# Designing a minibinder for an O-methyltransferase

The target is an O-methyltransferase from Actinomycetes, possibly a single domain of it.

Target sequence: MVEIGTGTGVSGIHLMRGMRHDGVLTTVDTEPDRQQLAREAYREAGFAANRSRFIPGAALDVLPRLTDGAYDLVFCDGDRLEYLDYLDESLRLLRPGGVVCFEGAFAQGRALDAAHQDPESLTLRELLRAVRDSTRLSPVLLPTDDGLLCAVRRP

Starting binder: GDDDDDDDDADIDDDDDEDEDERRRRVVARLKVVILERLKEAPPVLRPYVEASLESIYNFLENLAVSLDVLVVLYRLLKASPAKLRAQ

In silico complex, binder last:
Amino acid sequence: MVEIGTGTGVSGIHLMRGMRHDGVLTTVDTEPDRQQLAREAYREAGFAANRSRFIPGAALDVLPRLTDGAYDLVFCDGDRLEYLDYLDESLRLLRPGGVVCFEGAFAQGRALDAAHQDPESLTLRELLRAVRDSTRLSPVLLPTDDGLLCAVRRP
Amino acid sequence: GDDDDDDDDADIDDDDDEDEDERRRRVVARLKVVILERLKEAPPVLRPYVEASLESIYNFLENLAVSLDVLVVLYRLLKASPAKLRAQ
Repeated sequence: MVEIGTGTGVSGIHLMRGMRHDGVLTTVDTEPDRQQLAREAYREAGFAANRSRFIPGAALDVLPRLTDGAYDLVFCDGDRLEYLDYLDESLRLLRPGGVVCFEGAFAQGRALDAAHQDPESLTLRELLRAVRDSTRLSPVLLPTDDGLLCAVRRP
Repeated sequence: GDDDDDDDDADIDDDDDEDEDERRRRVVARLKVVILERLKEAPPVLRPYVEASLESIYNFLENLAVSLDVLVVLYRLLKASPAKLRAQ
């Protein structure tokens, strides 16, 4: 599984709790210091160090180096302005039947309201449209607090 | 923390004695319950969009191409959700 946006490790802990013991979470963030906090949080939660791989760097520099069709899940919690680019990379990285998820895809409702014209709201609104209109994806919206937009890569 | 934990998440965990199809049905059943709970608790701005998505949610849960590991991850994310979800 791949996580874009390691942060301080909160989402990564939930991902790892759902993964099998032989699964590896690859997590990407520009901030090595935040990744160090996340690494400590994973250890305190009881996860062996070999169940995670931390890659420092900009997501759009790191993702192209990851293997085509190798992943079951891509979890996007990085820079929302880059979410359309994450979608394109996820279509390459995911196996058929793999899932891409976008955290914060509603921006607390702003992405649903055409009156909001800031760059983040415009990007998220276009993301919702691209996922809904794609013939390569089967979308689903799950009711987290800010909405989790998911899509299944079709065969 | 280890020890005071008993049965809370045992229903979702992998059980070596259990058929994978049987475990998948149990995970899907748990997901349906959590999704409906979150929908009832969803902010009013999100509720109509999640309700409009219910058919897509059921199609997703029935999609056998989606791995069981992904379904368990989504269950964990949804189960943790409300507090965040917890005043963060």

All structures and binding effects here are computational predictions, not laboratory measurements.

## The binder's helices

The first candidate changes the starting binder, our baseline, with Y49F and V72E. Y49 in helix 3 rests on target L112, and V72 in helix 4 on target G18. Claim: this variant is the better binder. Agree or disagree?

Result: Disagree; predicted binding is about equal, so the baseline stays. Both new residues keep the old contacts, and binder L78 gains target T144. The tyrosine hydroxyl seems dispensable, and position 72 is probably exposed enough to carry a charge.

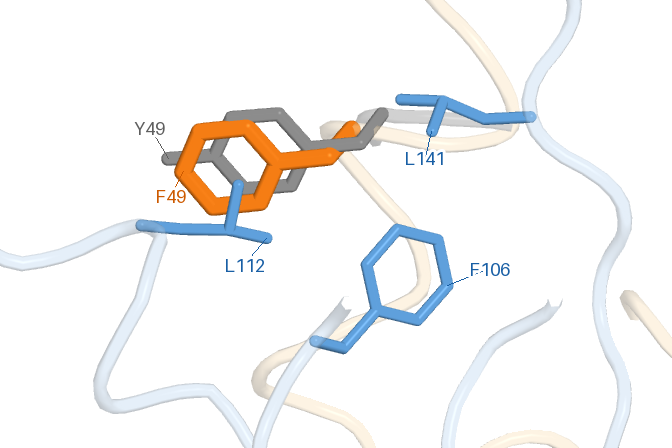
Y49F beside target F106, L112 and L141, with the old side chain gray, the new one orange and target residues blue. Only one of the repeated predictions is pictured each time, with dashes for its possible hydrogen bonds; a bond that most other predictions lack is treated as absent in the text.

In helix 4, V70 lies against target D72 and V99, and L74 against target L142. Would you keep a variant with V70Q and L74R, or drop it?

Result: Drop it; predicted binding suffers badly. The variant has no reliable placement on the target, so its contacts are unknown. Burying an amide and a charge against a largely nonpolar surface is a likely cause, though either change could be responsible.

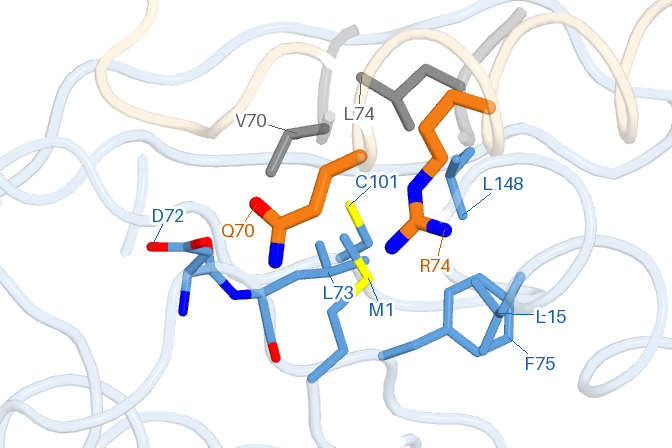
V70Q and L74R superposed on the baseline's pose, near target L15, D72, L73, F75 and L148.

R38 in helix 2 leans on target P143, while S53 in helix 3 only grazes target L141. With R38N and S53Q, does the binder hold more tightly or more loosely?

Result: More tightly, by prediction, and this becomes the baseline. N38 still meets P143 and adds a hydrogen bond to its backbone, while Q53 brushes target R132, V140 and L141. Binder L39 gains P143, and V45 and Y49 gain target F106. A short amide may suit the exposed backbone better than arginine, but the two changes share the credit.

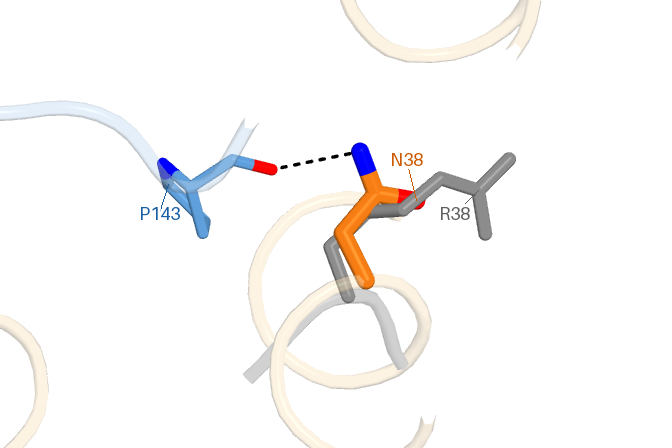
R38N beside target P143.

## The target's strands and P143 loop

I35 in helix 2 touches target P143. F60 in helix 3 covers the target strand residues V99, V140, C150 and V152. Is the I35V, F60M variant a poorer binder than the baseline?

Result: No, it is predicted to be equivalent, and the baseline stands. V35 keeps P143, although binder L39 loses it. M60 retains V140 and V152 and trades V99 and C150 for L142. Flexible, nonpolar methionine can apparently stand in for the ring here.

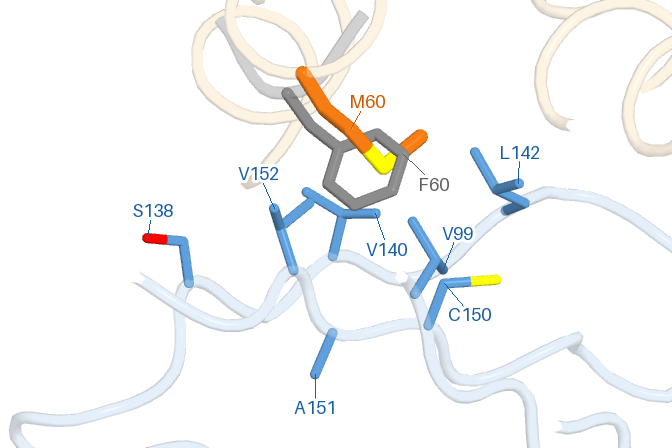
F60M among target V99, V140, L142, C150 and V152.

The next candidate carries L74Y and K84R, both in helix 4. L74 sits on target L142, and K84 has no lasting contact. Claim: this variant binds better. Agree or disagree?

Result: Disagree; it is predicted to bind far worse, and no dependable pose emerges. K84R is a conservative swap, so suspicion falls on position 74. Tyrosine, like arginine earlier, may be too large and polar for the space leucine fills.

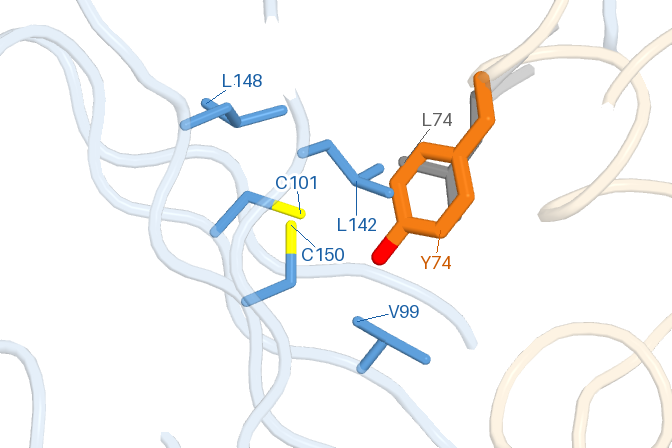
L74Y near target V99, C101, L142, L148 and C150.

In helix 2, E20 makes no consistent contact and I35 meets target P143. Would you keep or drop E20S with I35L?

Result: Either way; predicted binding doesn't shift, so the baseline remains. S20 stays free, L35 keeps P143, and binder L39 loses it. Position 35 seems content with any of the branched nonpolar side chains tried.

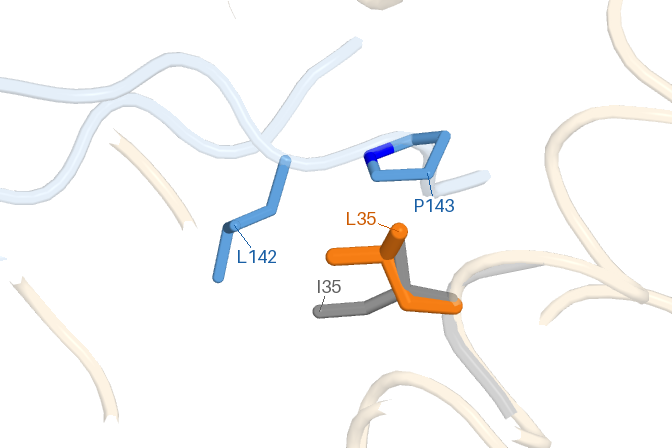
I35L beside target L142 and P143.

L39 in helix 2 rests on target P143, and L85 in helix 4 on target T144. Do L39E and L85Q make binding tighter or looser?

Result: Much looser, unfortunately, in the prediction. E39 only skims P143, and Q85 faintly touches target V10. Binder Q53 gains target L141, but V45 and Y49 lose target F106, and F60 loses C150. Making both leucines polar may unsettle how the helices sit against this loop.

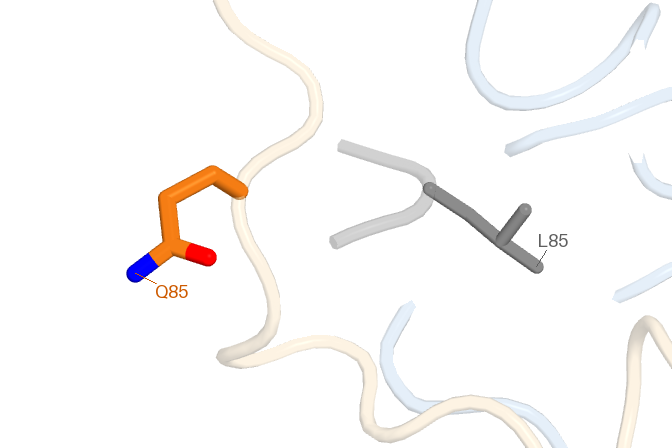
L85Q with the old binder superposed on the new pose and no target residue near enough to draw.

Now E20D alters the free helix 2 residue, while F60I replaces the ring lying on target V99, V140, C150 and V152. Is this a poorer binder?

Result: Yes, it is predicted to be poorer. D20 touches nothing steadily. I60 keeps V140 and V152 and gains S138, but leaves V99 and C150. Binder I57 loses target L142, while I35, V45 and V50 pick up contacts. Methionine also left V99 and C150 without a penalty, so contacts alone don't explain this. Isoleucine's stiff, branched shape may fit less well.

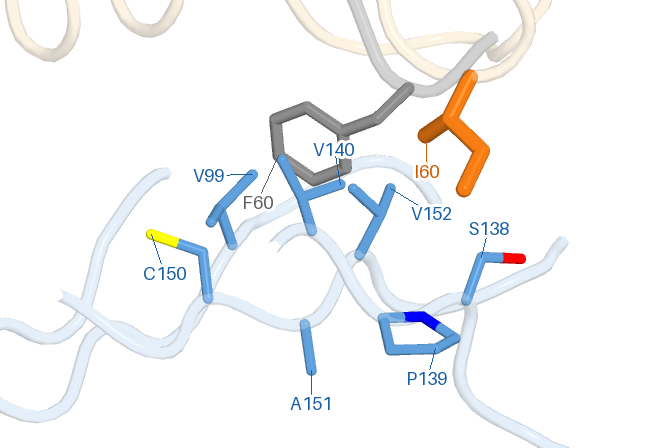
F60I among target V99, S138, V140, C150 and V152.

F60Y adds a hydroxyl to that same ring, and R86N replaces a helix 4 arginine that forms a salt bridge with target D145. Claim: this variant beats the baseline. Agree or disagree?

Result: Disagree; predicted binding is far worse. Y60 keeps only V140 and V152, and N86 has no stable partner. A hydroxyl on a nonpolar patch and a lost charge pair could each contribute.

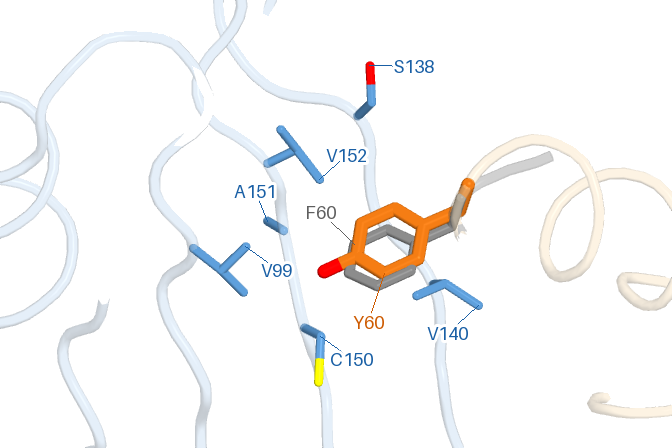
F60Y near target V99, V140, C150 and V152.

## Helix 3 and the turn into helix 4

The backbone of loop residue A65 hydrogen-bonds with target R95. D69 in helix 4 touches target R20 and lies near the like charge of target D72. Would you keep or drop A65S with D69E?

Result: Either way; expected binding is level, and the baseline holds. S65 preserves the bond, which needs no particular side chain. E69 adds target M1, M19 and a hydrogen bond to the R20 backbone. It remains near D72, however, and binder F60 loses target C150, which may offset the gains.

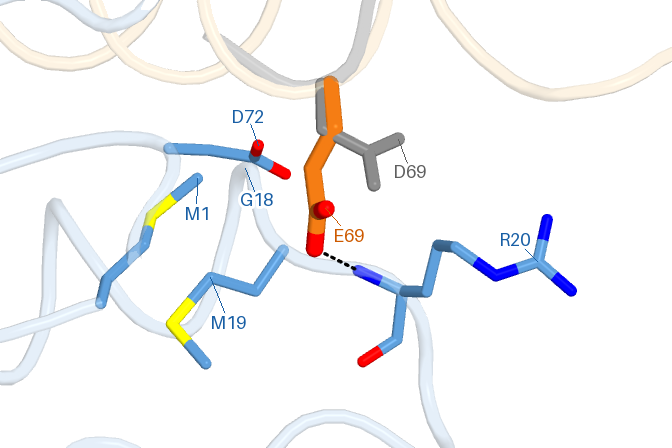
D69E near target M1, M19, R20 and D72.

In helix 3, S56 grazes target V140, and I57 lies across target V140 and L142. Would S56D with I57L bind more tightly or more loosely?

Result: More loosely, as computed. D56 loses its light contact and L57 keeps both partners, but binder F60 slips off target V99 and C150. A charge beside this nonpolar strand, or leucine's different branching, may disturb the helix's fit.

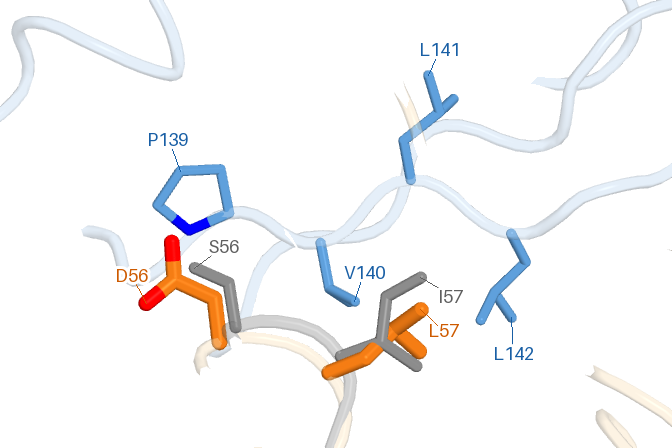
I57L and S56D beside target P139, V140, L141 and L142.

F60M returns, now with S67W. F60 covers target V99, V140, C150 and V152, and loop residue S67 lightly meets target D72 and R95. Is this variant a poorer binder?

Result: Yes, poorer by prediction. M60 holds only V140 and V152. W67 presses against D72 and R95, and binder A65 loses its hydrogen bond to R95, among other shifts. Since F60M was tolerated alongside I35V, the bulky tryptophan is the likelier cause, perhaps by displacing the loop.

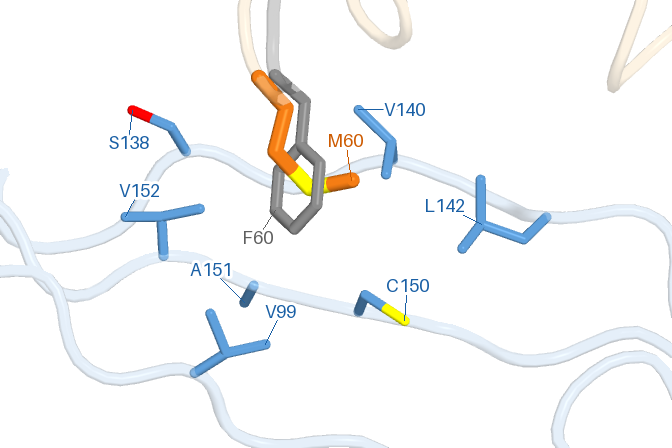
F60M near target V99, V140, L142, C150 and V152.

I57 contacts target V140 and L142, and loop residue V66 contacts target V99 and V152. Claim: I57V with V66I makes a better binder. Agree or disagree?

Result: Disagree; it is modelled as about equal, leaving the baseline in place. Both residues keep their partners, and binder D69 no longer sits close to target D72. These sites seem to tolerate one carbon more or less when the branching is preserved.

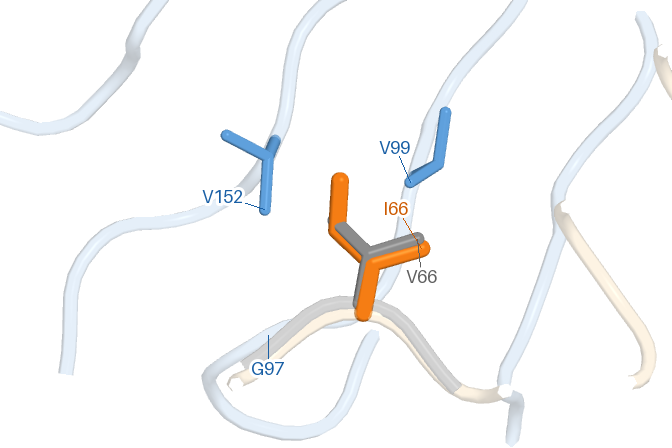
V66I beside target G97, V99 and V152.

## Helix 4 and the contacts with target F106

In helix 4, V73 nestles against target M1, L15 and G18, and L85 against target T144. Would you keep or drop V73Q with L85Y?

Result: Either way; predicted binding holds steady, and the baseline is retained. Q73 keeps its partners and hydrogen-bonds to the L15 backbone. Y85 lies on target T144 and D145 and bonds to their backbone. Binder D69 gains target M19 and a bond to the R20 backbone. The new bonds may only repay the cost of taking polar groups out of water.

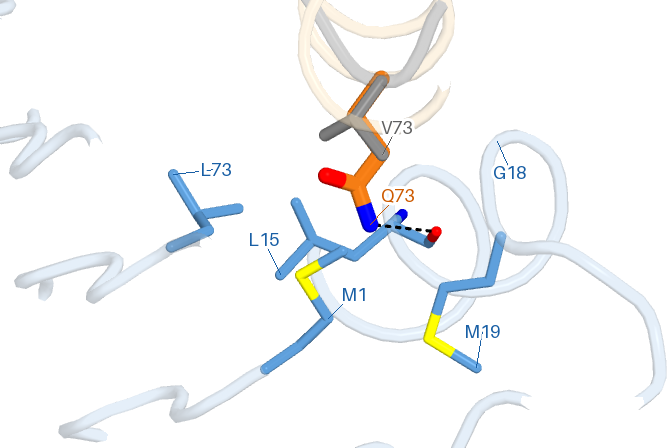
V73Q among target M1, L15, G18, M19 and L73.

L46 in helix 3 rests on target F106, and loop residue N63 brushes target V152. Do L46N and N63R tighten or loosen binding?

Result: They are predicted to loosen it. N46 still meets F106, but R63 finds no regular partner. Binder V50 gains F106 as V45 loses it, F60 loses target C150, and the bond from A65 to target R95 disappears. Asparagine probably suits an aromatic neighbor less well than leucine, and arginine may disturb the loop.

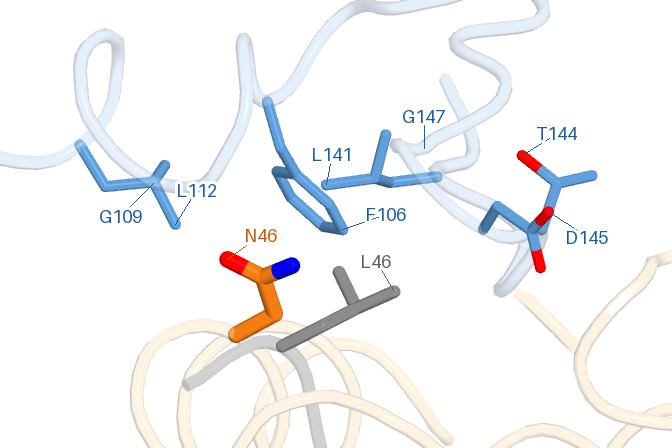
L46N near target F106, L112, L141 and D145.

Loop residue V45 touches target F106, and P82 in helix 4 touches target D145. Is the V45A, P82G variant a poorer binder?

Result: No, it is predicted to be better, and it becomes the baseline. A45 keeps F106, while G82 makes no steady contact. Binder L46 gains target L141, and D69 moves away from target D72 to meet M19 and bond to the R20 backbone. Binder L39 loses P143, and Y49 loses F106. Trimming the valine or removing a proline from the helix may let the binder settle, though neither change is tested alone.

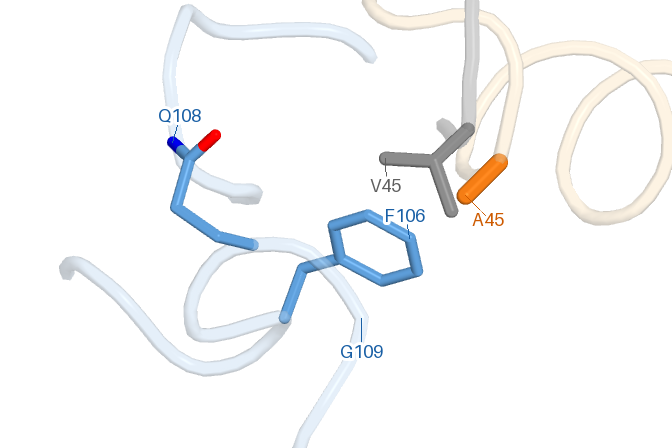
V45A beside target F106, Q108 and G109.

## What this target wants

The best design carries R38N, S53Q, V45A and P82G. It is predicted to bind far better than the starting binder, with a confidently modelled interface.

Final binder: GDDDDDDDDADIDDDDDEDEDERRRRVVARLKVVILENLKEAPPALRPYVEAQLESIYNFLENLAVSLDVLVVLYRLLKASGAKLRAQ

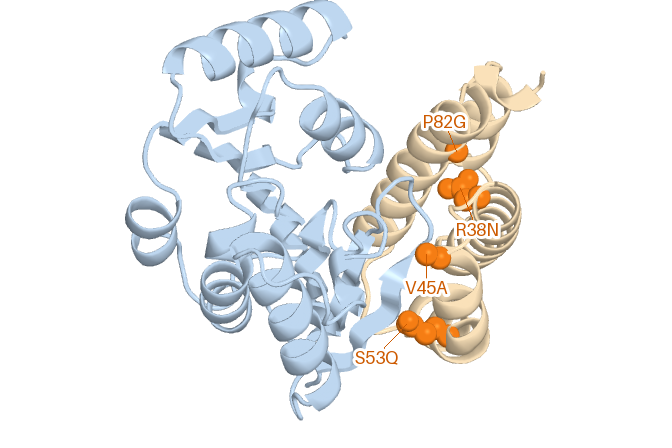
The final complex, with the target pale blue, the binder pale orange and side chains that differ from the start as orange spheres.

The predictions favor a nonpolar core over the target's strands, formed by binder I57, F60, V66, V70 and L74 against target V99, V140, L142, C150 and V152. Phenylalanine is the safest choice at 60, branched nonpolar residues suit 57 and 66, and valine and leucine are best kept at 70 and 74. Nearby, they favor a nonpolar residue at 35 against target P143, and alanine at 45 with leucine at 46 against target F106.

Around that core, they favor polar groups that reach the target's backbone. In the final model, binder N38 bonds to target P143, Q53 to L141, D69 to R20 and S81 to D145. Binder E20 and D69 also form salt bridges with target R20, and the A65 backbone holds target R95. Positions 49, 72 and 73 appear more forgiving, and extra hydrogen bonds do not always improve predicted binding.

The predictions argue against large or polar replacements at 70 and 74, tyrosine or isoleucine at 60, bulk at 67, a charge at 56, and making the leucines at 39 and 46 polar. Each warning comes from a paired change, so the blame on any single position remains an inference.